A tyrosine on a strand near the end of the target chain meets both a helix and a strand of the starting minibinder. The target is Craniofacial development protein 2-like from Sitophilus oryzae, possibly just one domain of it. Every structure here is modelled, and every effect on binding is a computer prediction rather than a measurement.

Target: MIHARKRITAWEKKCILRFATWNIKSFNNKDQETLKELKDNKVDICALQETKKKGKGQLQYDDYLVIYSGVEKQTRAKEGVAIAVARKYQSNIRDCSYVSSRILVVRMETEDQKLNIVSVYSPEDNKPKQERESFYDQLQNTIRSLPSDQQILIKYNMH

Starting binder: MSAQDALLEFLRALDDGEDPEDAADELSPDARLIKTKGGVEVYFPDPSKPSRVRAFVTEDDDD

Co-folded model of the target and the binder:
Amino acid sequence: MIHARKRITAWEKKCILRFATWNIKSFNNKDQETLKELKDNKVDICALQETKKKGKGQLQYDDYLVIYSGVEKQTRAKEGVAIAVARKYQSNIRDCSYVSSRILVVRMETEDQKLNIVSVYSPEDNKPKQERESFYDQLQNTIRSLPSDQQILIKYNMH
Amino acid sequence: MSAQDALLEFLRALDDGEDPEDAADELSPDARLIKTKGGVEVYFPDPSKPSRVRAFVTEDDDD
Repeated sequence: MIHARKRITAWEKKCILRFATWNIKSFNNKDQETLKELKDNKVDICALQETKKKGKGQLQYDDYLVIYSGVEKQTRAKEGVAIAVARKYQSNIRDCSYVSSRILVVRMETEDQKLNIVSVYSPEDNKPKQERESFYDQLQNTIRSLPSDQQILIKYNMH
Repeated sequence: MSAQDALLEFLRALDDGEDPEDAADELSPDARLIKTKGGVEVYFPDPSKPSRVRAFVTEDDDD
């Protein structure tokens, strides 16, 4: 027990990140409550699904930067993915790929790791097969486009 | 198959309703699967690459 530190020193010493994923059913009107929950649980990075937040971009909050990708603003609110990044790790963000309302990639670099965080909200079971297959093709293209020498962390919400 | 491909097939299998343990075992004998309260974590190792692919899969719970 006392020597457990030596078994995991490379990872534990360099970067101990608390990852979470959460299907929040809507980010609208409960963004502060949601982020308070993440803070209280010391979550460093959270993939959020079913945000129902339209458009794409970034919102700065006191303790988190929320990167989001949703449907077009002229469309009825549905779907939507986001990644919340704790303030102390915001400078580690290198790139954001707003793939769709169901797929968002945030690339981060820490001292020891290059990470691709992927927030995914899969189609419901009752969606047409063609829509489900199109989603899997898009996800496949996204994942295969990421550098093979980097870690890929996928936060996937299935129905 | 690569770890990335194994993960993609795993996600498809789960969406088709397959049991996570059965799906992971069929795709990789070295896969690690950890059940959580809200879903599963799966790791597909790839010793030929310096990076690993990790997925945290959750189920829709309410509604």

That tyrosine is Y156. The 63-residue binder pairs its third strand with target residues I152 to M158 through backbone hydrogen bonds, while its first helix rests leucines on the neighbouring hydrophobic surface. Substitutions always refer to the binder.

## Trial 1: Helix and strand

What does D15->E + R54->Y do? Helix residue D15 hydrogen-bonds to target Y136 and Y156, and strand residue R54 lies against target L153.

Result: Predicted affinity increases, making this the current lead. E15 reaches target S122, though it nears the like-charged D125, and Y54 keeps the L153 contact. Neither substitution can be credited alone.

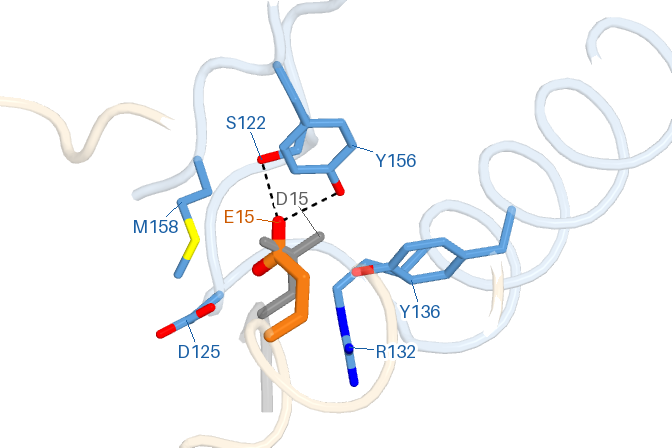
D15->E near target S122, Y136 and Y156, with the old side chain gray, the new one orange and target residues blue. The close-ups each come from a single predicted structure, whose polar contacts are dashed; some don't hold up in repeat predictions, and the text doesn't count them.

## Trial 2: Positions 37 and 59

How about K37->P + E59->F? Loop residue K37 has no stable target contact, while strand residue E59 leans on target M158.

Result: Predicted affinity rises, and both are kept. P37 stays off the interface and F59 rests on M158. An aromatic ring plausibly suits methionine better than a carboxylate does, though the proline may contribute.

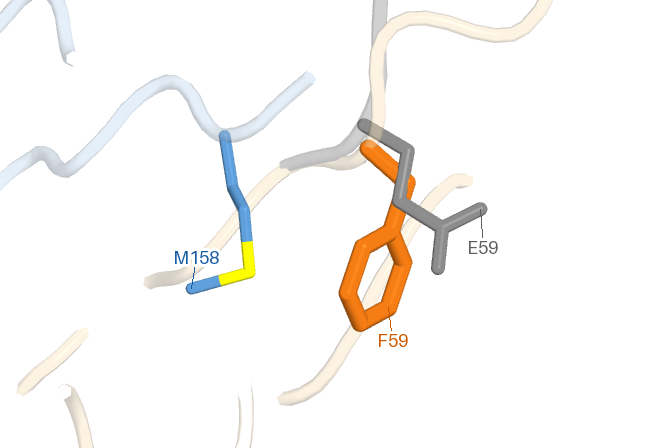
E59->F beside target M158.

## Trial 3: Within the third strand

What follows from R52->P + A55->R? R52 pairs its backbone with target I152, and A55 grazes target I154.

Result: Predicted affinity decreases sharply, and no reliable binding arrangement emerges. Proline lacks the amide hydrogen used in strand pairing, and arginine may be too bulky beside I154. Either could be responsible.

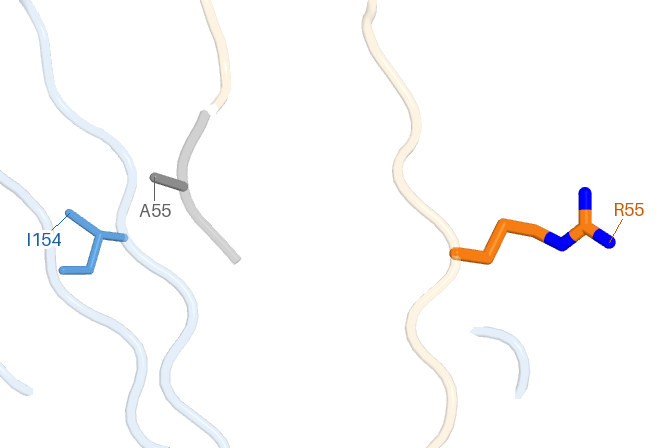
A55->R near target I154, with the variant overlaid on the earlier pose.

## Trial 4: Two polar side chains

What about L14->H + R52->Q? Helix residue L14 touches target M158, and R52 pairs with target I152.

Result: Predicted affinity falls. The binder shifts, H14 meets Y156 and M158, and Q52 loses the pairing, only brushing target Q151. That loss, or a polar ring on a greasy patch, could explain the decline.

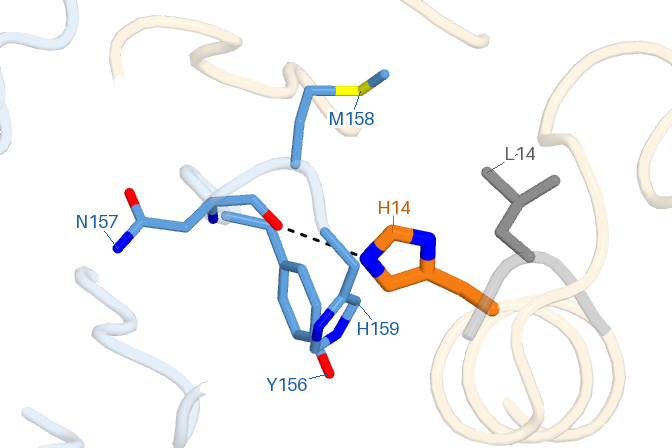
L14->H beside target Y156 and M158.

## Trial 5: Two lysines

How does P50->K + V53->K fare? Loop residue P50 skims target D149, and V53 sits against target I152.

Result: There is a large decrease in predicted affinity. The binder moves, leaving K50 without a lasting partner and K53 against target W11. A charge probably fits poorly where valine covered I152, although the proline changed too.

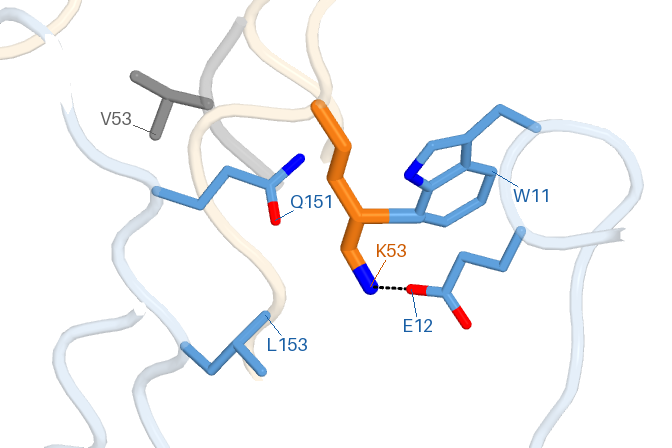
V53->K near target W11 and L153, with the old binder overlaid on the new pose.

## Trial 6: Positions 15 and 54

What happens with E15->D + Y54->R, restoring the starting residues? E15 hydrogen-bonds to target S122, Y136 and Y156, and Y54 touches target L153.

Result: Predicted affinity is essentially unchanged, so the current lead stays. D15 still bonds to both tyrosines, and R54 keeps the backbone pairing. The pair's earlier advantage therefore looks uncertain or dependent on context.

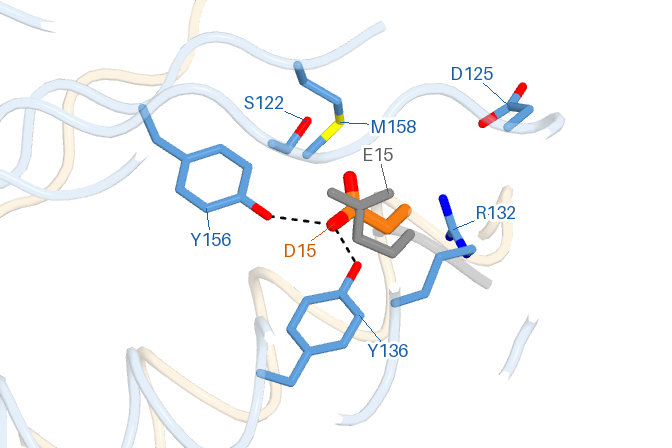
E15->D near target S122, Y136 and Y156.

## Trial 7: Helix and loop

What does A6->M + S51->Q bring? Helix residue A6 has no regular target contact, while loop residue S51 hydrogen-bonds to the backbone of target S148.

Result: Predicted affinity increases, and both carry forward. Q51 lies against S148 and bonds to the target's Q150 backbone, while binder R52 gains contact with target Q151. M6 stays clear, so glutamine's reach is the likelier, though unproven, cause.

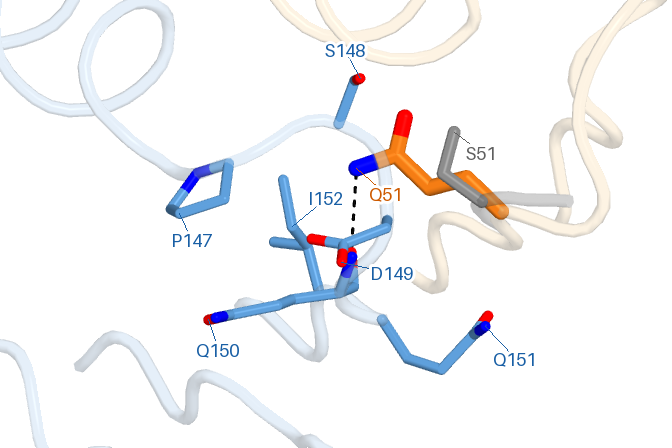
S51->Q beside the target stretch from P147 to I152.

## Trial 8: Along the paired strand

What comes of Y54->K + T58->M? Besides pairing backbones, Y54 touches target R7, while T58 touches target H3 and hydrogen-bonds to N157.

Result: Predicted affinity drops. Pairing survives and M58 reaches target T21, W22 and N23, but binder D60 loses its bond to N23, and binder E41 its salt bridge to R7. The new packing may not repay those losses.

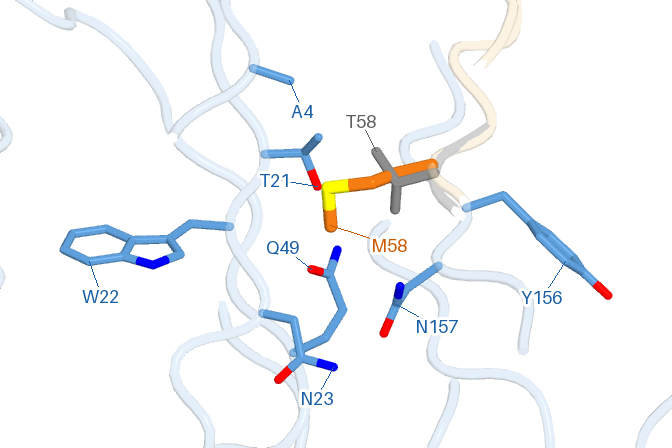
T58->M near target T21, W22, N23 and N157.

## Trial 9: Position 58

What does T58->D do alone? The threonine contacts target H3 and N157.

Result: Predicted affinity decreases. D58 keeps its backbone bonds to target Y156 and M158 but loses both other contacts. Threonine's branched shape also favors strands, which may matter here.

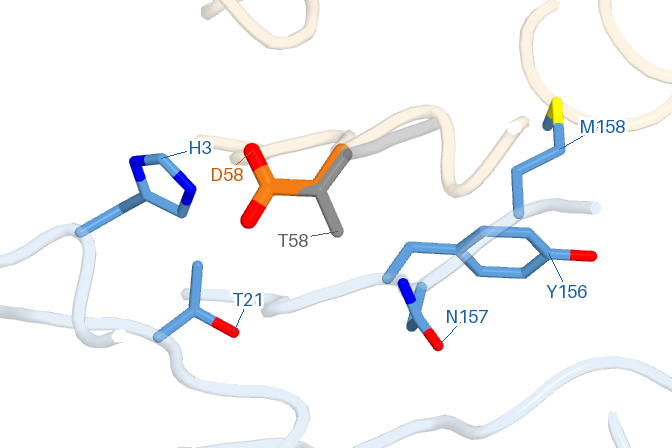
T58->D near target H3 and N157.

## Trial 10: The second strand

How does E41->I fare? E41, on the binder's second strand, forms a salt bridge with target R7.

Result: The design's predicted affinity declines. I41 finds no steady partner, and binder L7 and L8 lose contact with target I143 and R144 respectively. Removing an acid from beside arginine is a likely cause.

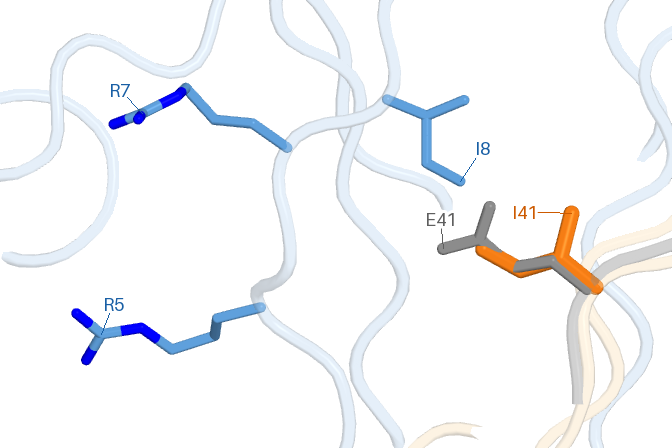
E41->I near target R5, R7 and I8.

## Trial 11: Loop and tail

What about Q51->E + D63->H? Q51 bonds to the backbone of target Q150, while the terminal D63 has no settled contact.

Result: Predicted affinity goes down. E51 loses that bond and sits against target D149, and H63 remains free. Glutamate cannot donate a side-chain hydrogen bond as glutamine does and may repel D149, though histidine's share is unknown.

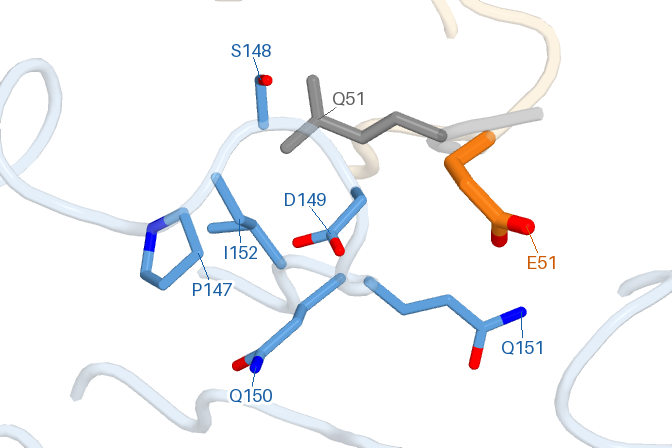
Q51->E near target S148, D149 and Q150.

## Trial 12: The C-terminus

What does D63->Q do by itself? D63 makes no lasting contact with the target.

Result: Predicted affinity increases, giving a new current lead. Q63 makes none either, so contacts do not explain the gain.

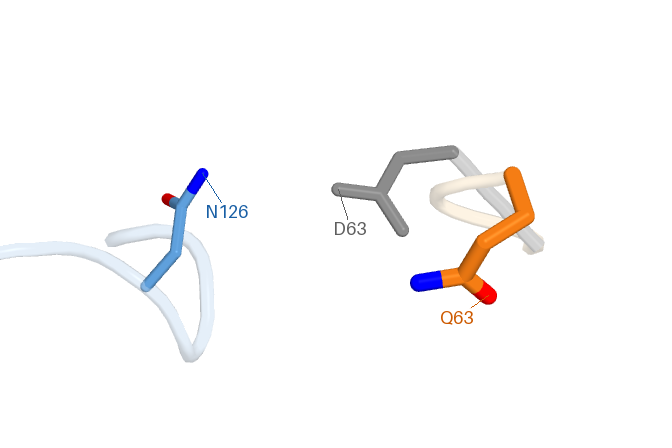
D63->Q with target N126.

## Trial 13: Opposite ends of the site

What follows from Q4->K + T58->D? Helix residue Q4 bonds to the backbone of target I143 and L146, and T58 bonds to target N157.

Result: Predicted affinity decreases. K4 adds a bond to the target's R144 backbone and D58 one to target H3, but binder L7 and L8 lose some packing. T58->D was already unfavorable alone, so lysine's effect is unclear.

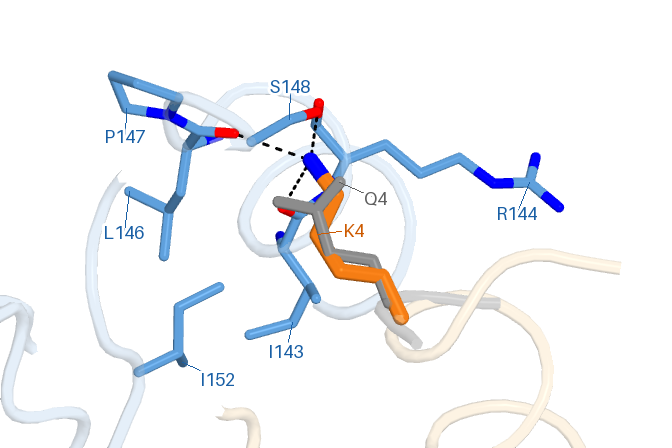
Q4->K near target I143, R144 and L146.

## Trial 14: Position 56

What happens with F56->A? This strand residue lies across target L153 and K155.

Result: Predicted affinity falls. A56 retains the backbone pairing and touches K155, but no longer reaches L153. The larger ring probably helps by covering that leucine.

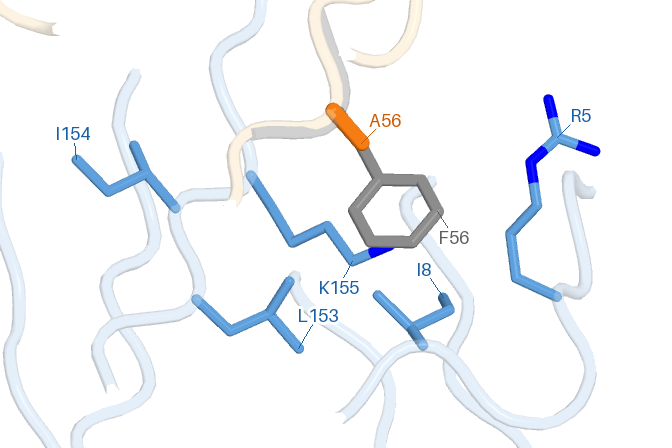
F56->A near target L153 and K155.

## Trial 15: Position 49

How about K49->T? This loop lysine rests against target S148.

Result: Predicted affinity increases, and the substitution is kept. T49 preserves the contact and adds a hydrogen bond to the S148 backbone, which its short hydroxyl-bearing side chain seems well placed to make.

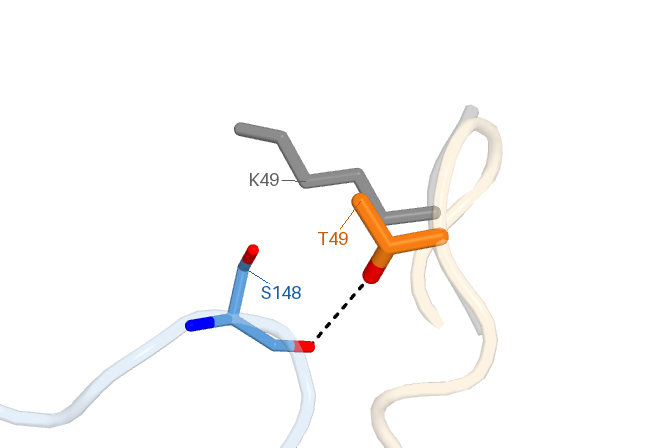
K49->T beside target S148.

## Trial 16: Positions 4 and 54

What does Q4->K + Y54->P do? Q4 bonds to the backbone of target I143 and L146, while Y54 pairs with target I152 and I154 and touches A10 and L153.

Result: Predicted affinity decreases steeply, and the binder cannot be placed with confidence. K4 previously allowed a bound arrangement, so the main suspect is proline interrupting the strand pairing.

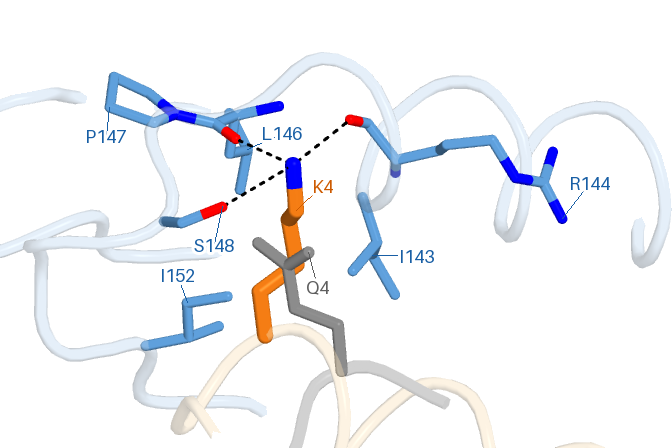
Q4->K near target I143, L146 and I152.

## The overall best design

The lead from trial 15 is the best, with a confidently modelled interface and much higher predicted affinity than the start. It carries A6->M + D15->E + K37->P + K49->T + S51->Q + R54->Y + E59->F + D63->Q.

Final binder: MSAQDMLLEFLRALEDGEDPEDAADELSPDARLIKTPGGVEVYFPDPSTPQRVYAFVTFDDDQ

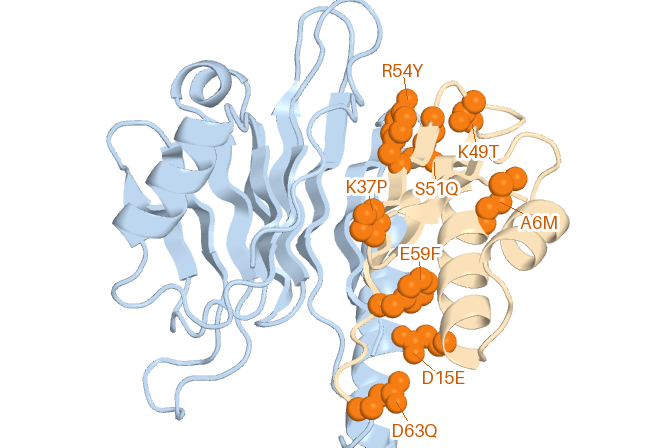
The final complex, with the target pale blue, the binder pale orange and side chains that differ from the start as orange spheres.

## What this target wants

The predictions favor an unbroken binder strand from position 52 to 60, paired with target I152 to M158. Along it, they favor hydrophobic side chains at 53 against I152, at 56 over L153, and at 57 and 59 against M158, with threonine at 58.

On the binder's helix, leucines 7, 8, 11 and 14 cover target I143, I154, Y156 and M158. Q4 bonds to the target backbone, D5 pairs with target R144, and either acid at 15 can bond to target Y136 and Y156. Neutral hydrogen-bond donors at binder positions 49 and 51 suit the target loop around S148, and glutamate is preferred to isoleucine at 41.

The predictions argue against aspartate at 58 and alanine at 56. From paired substitutions, and so less certainly, they also discourage an acid at 51, histidine at 14, lysine at 53, arginine at 55 and proline within the pairing strand.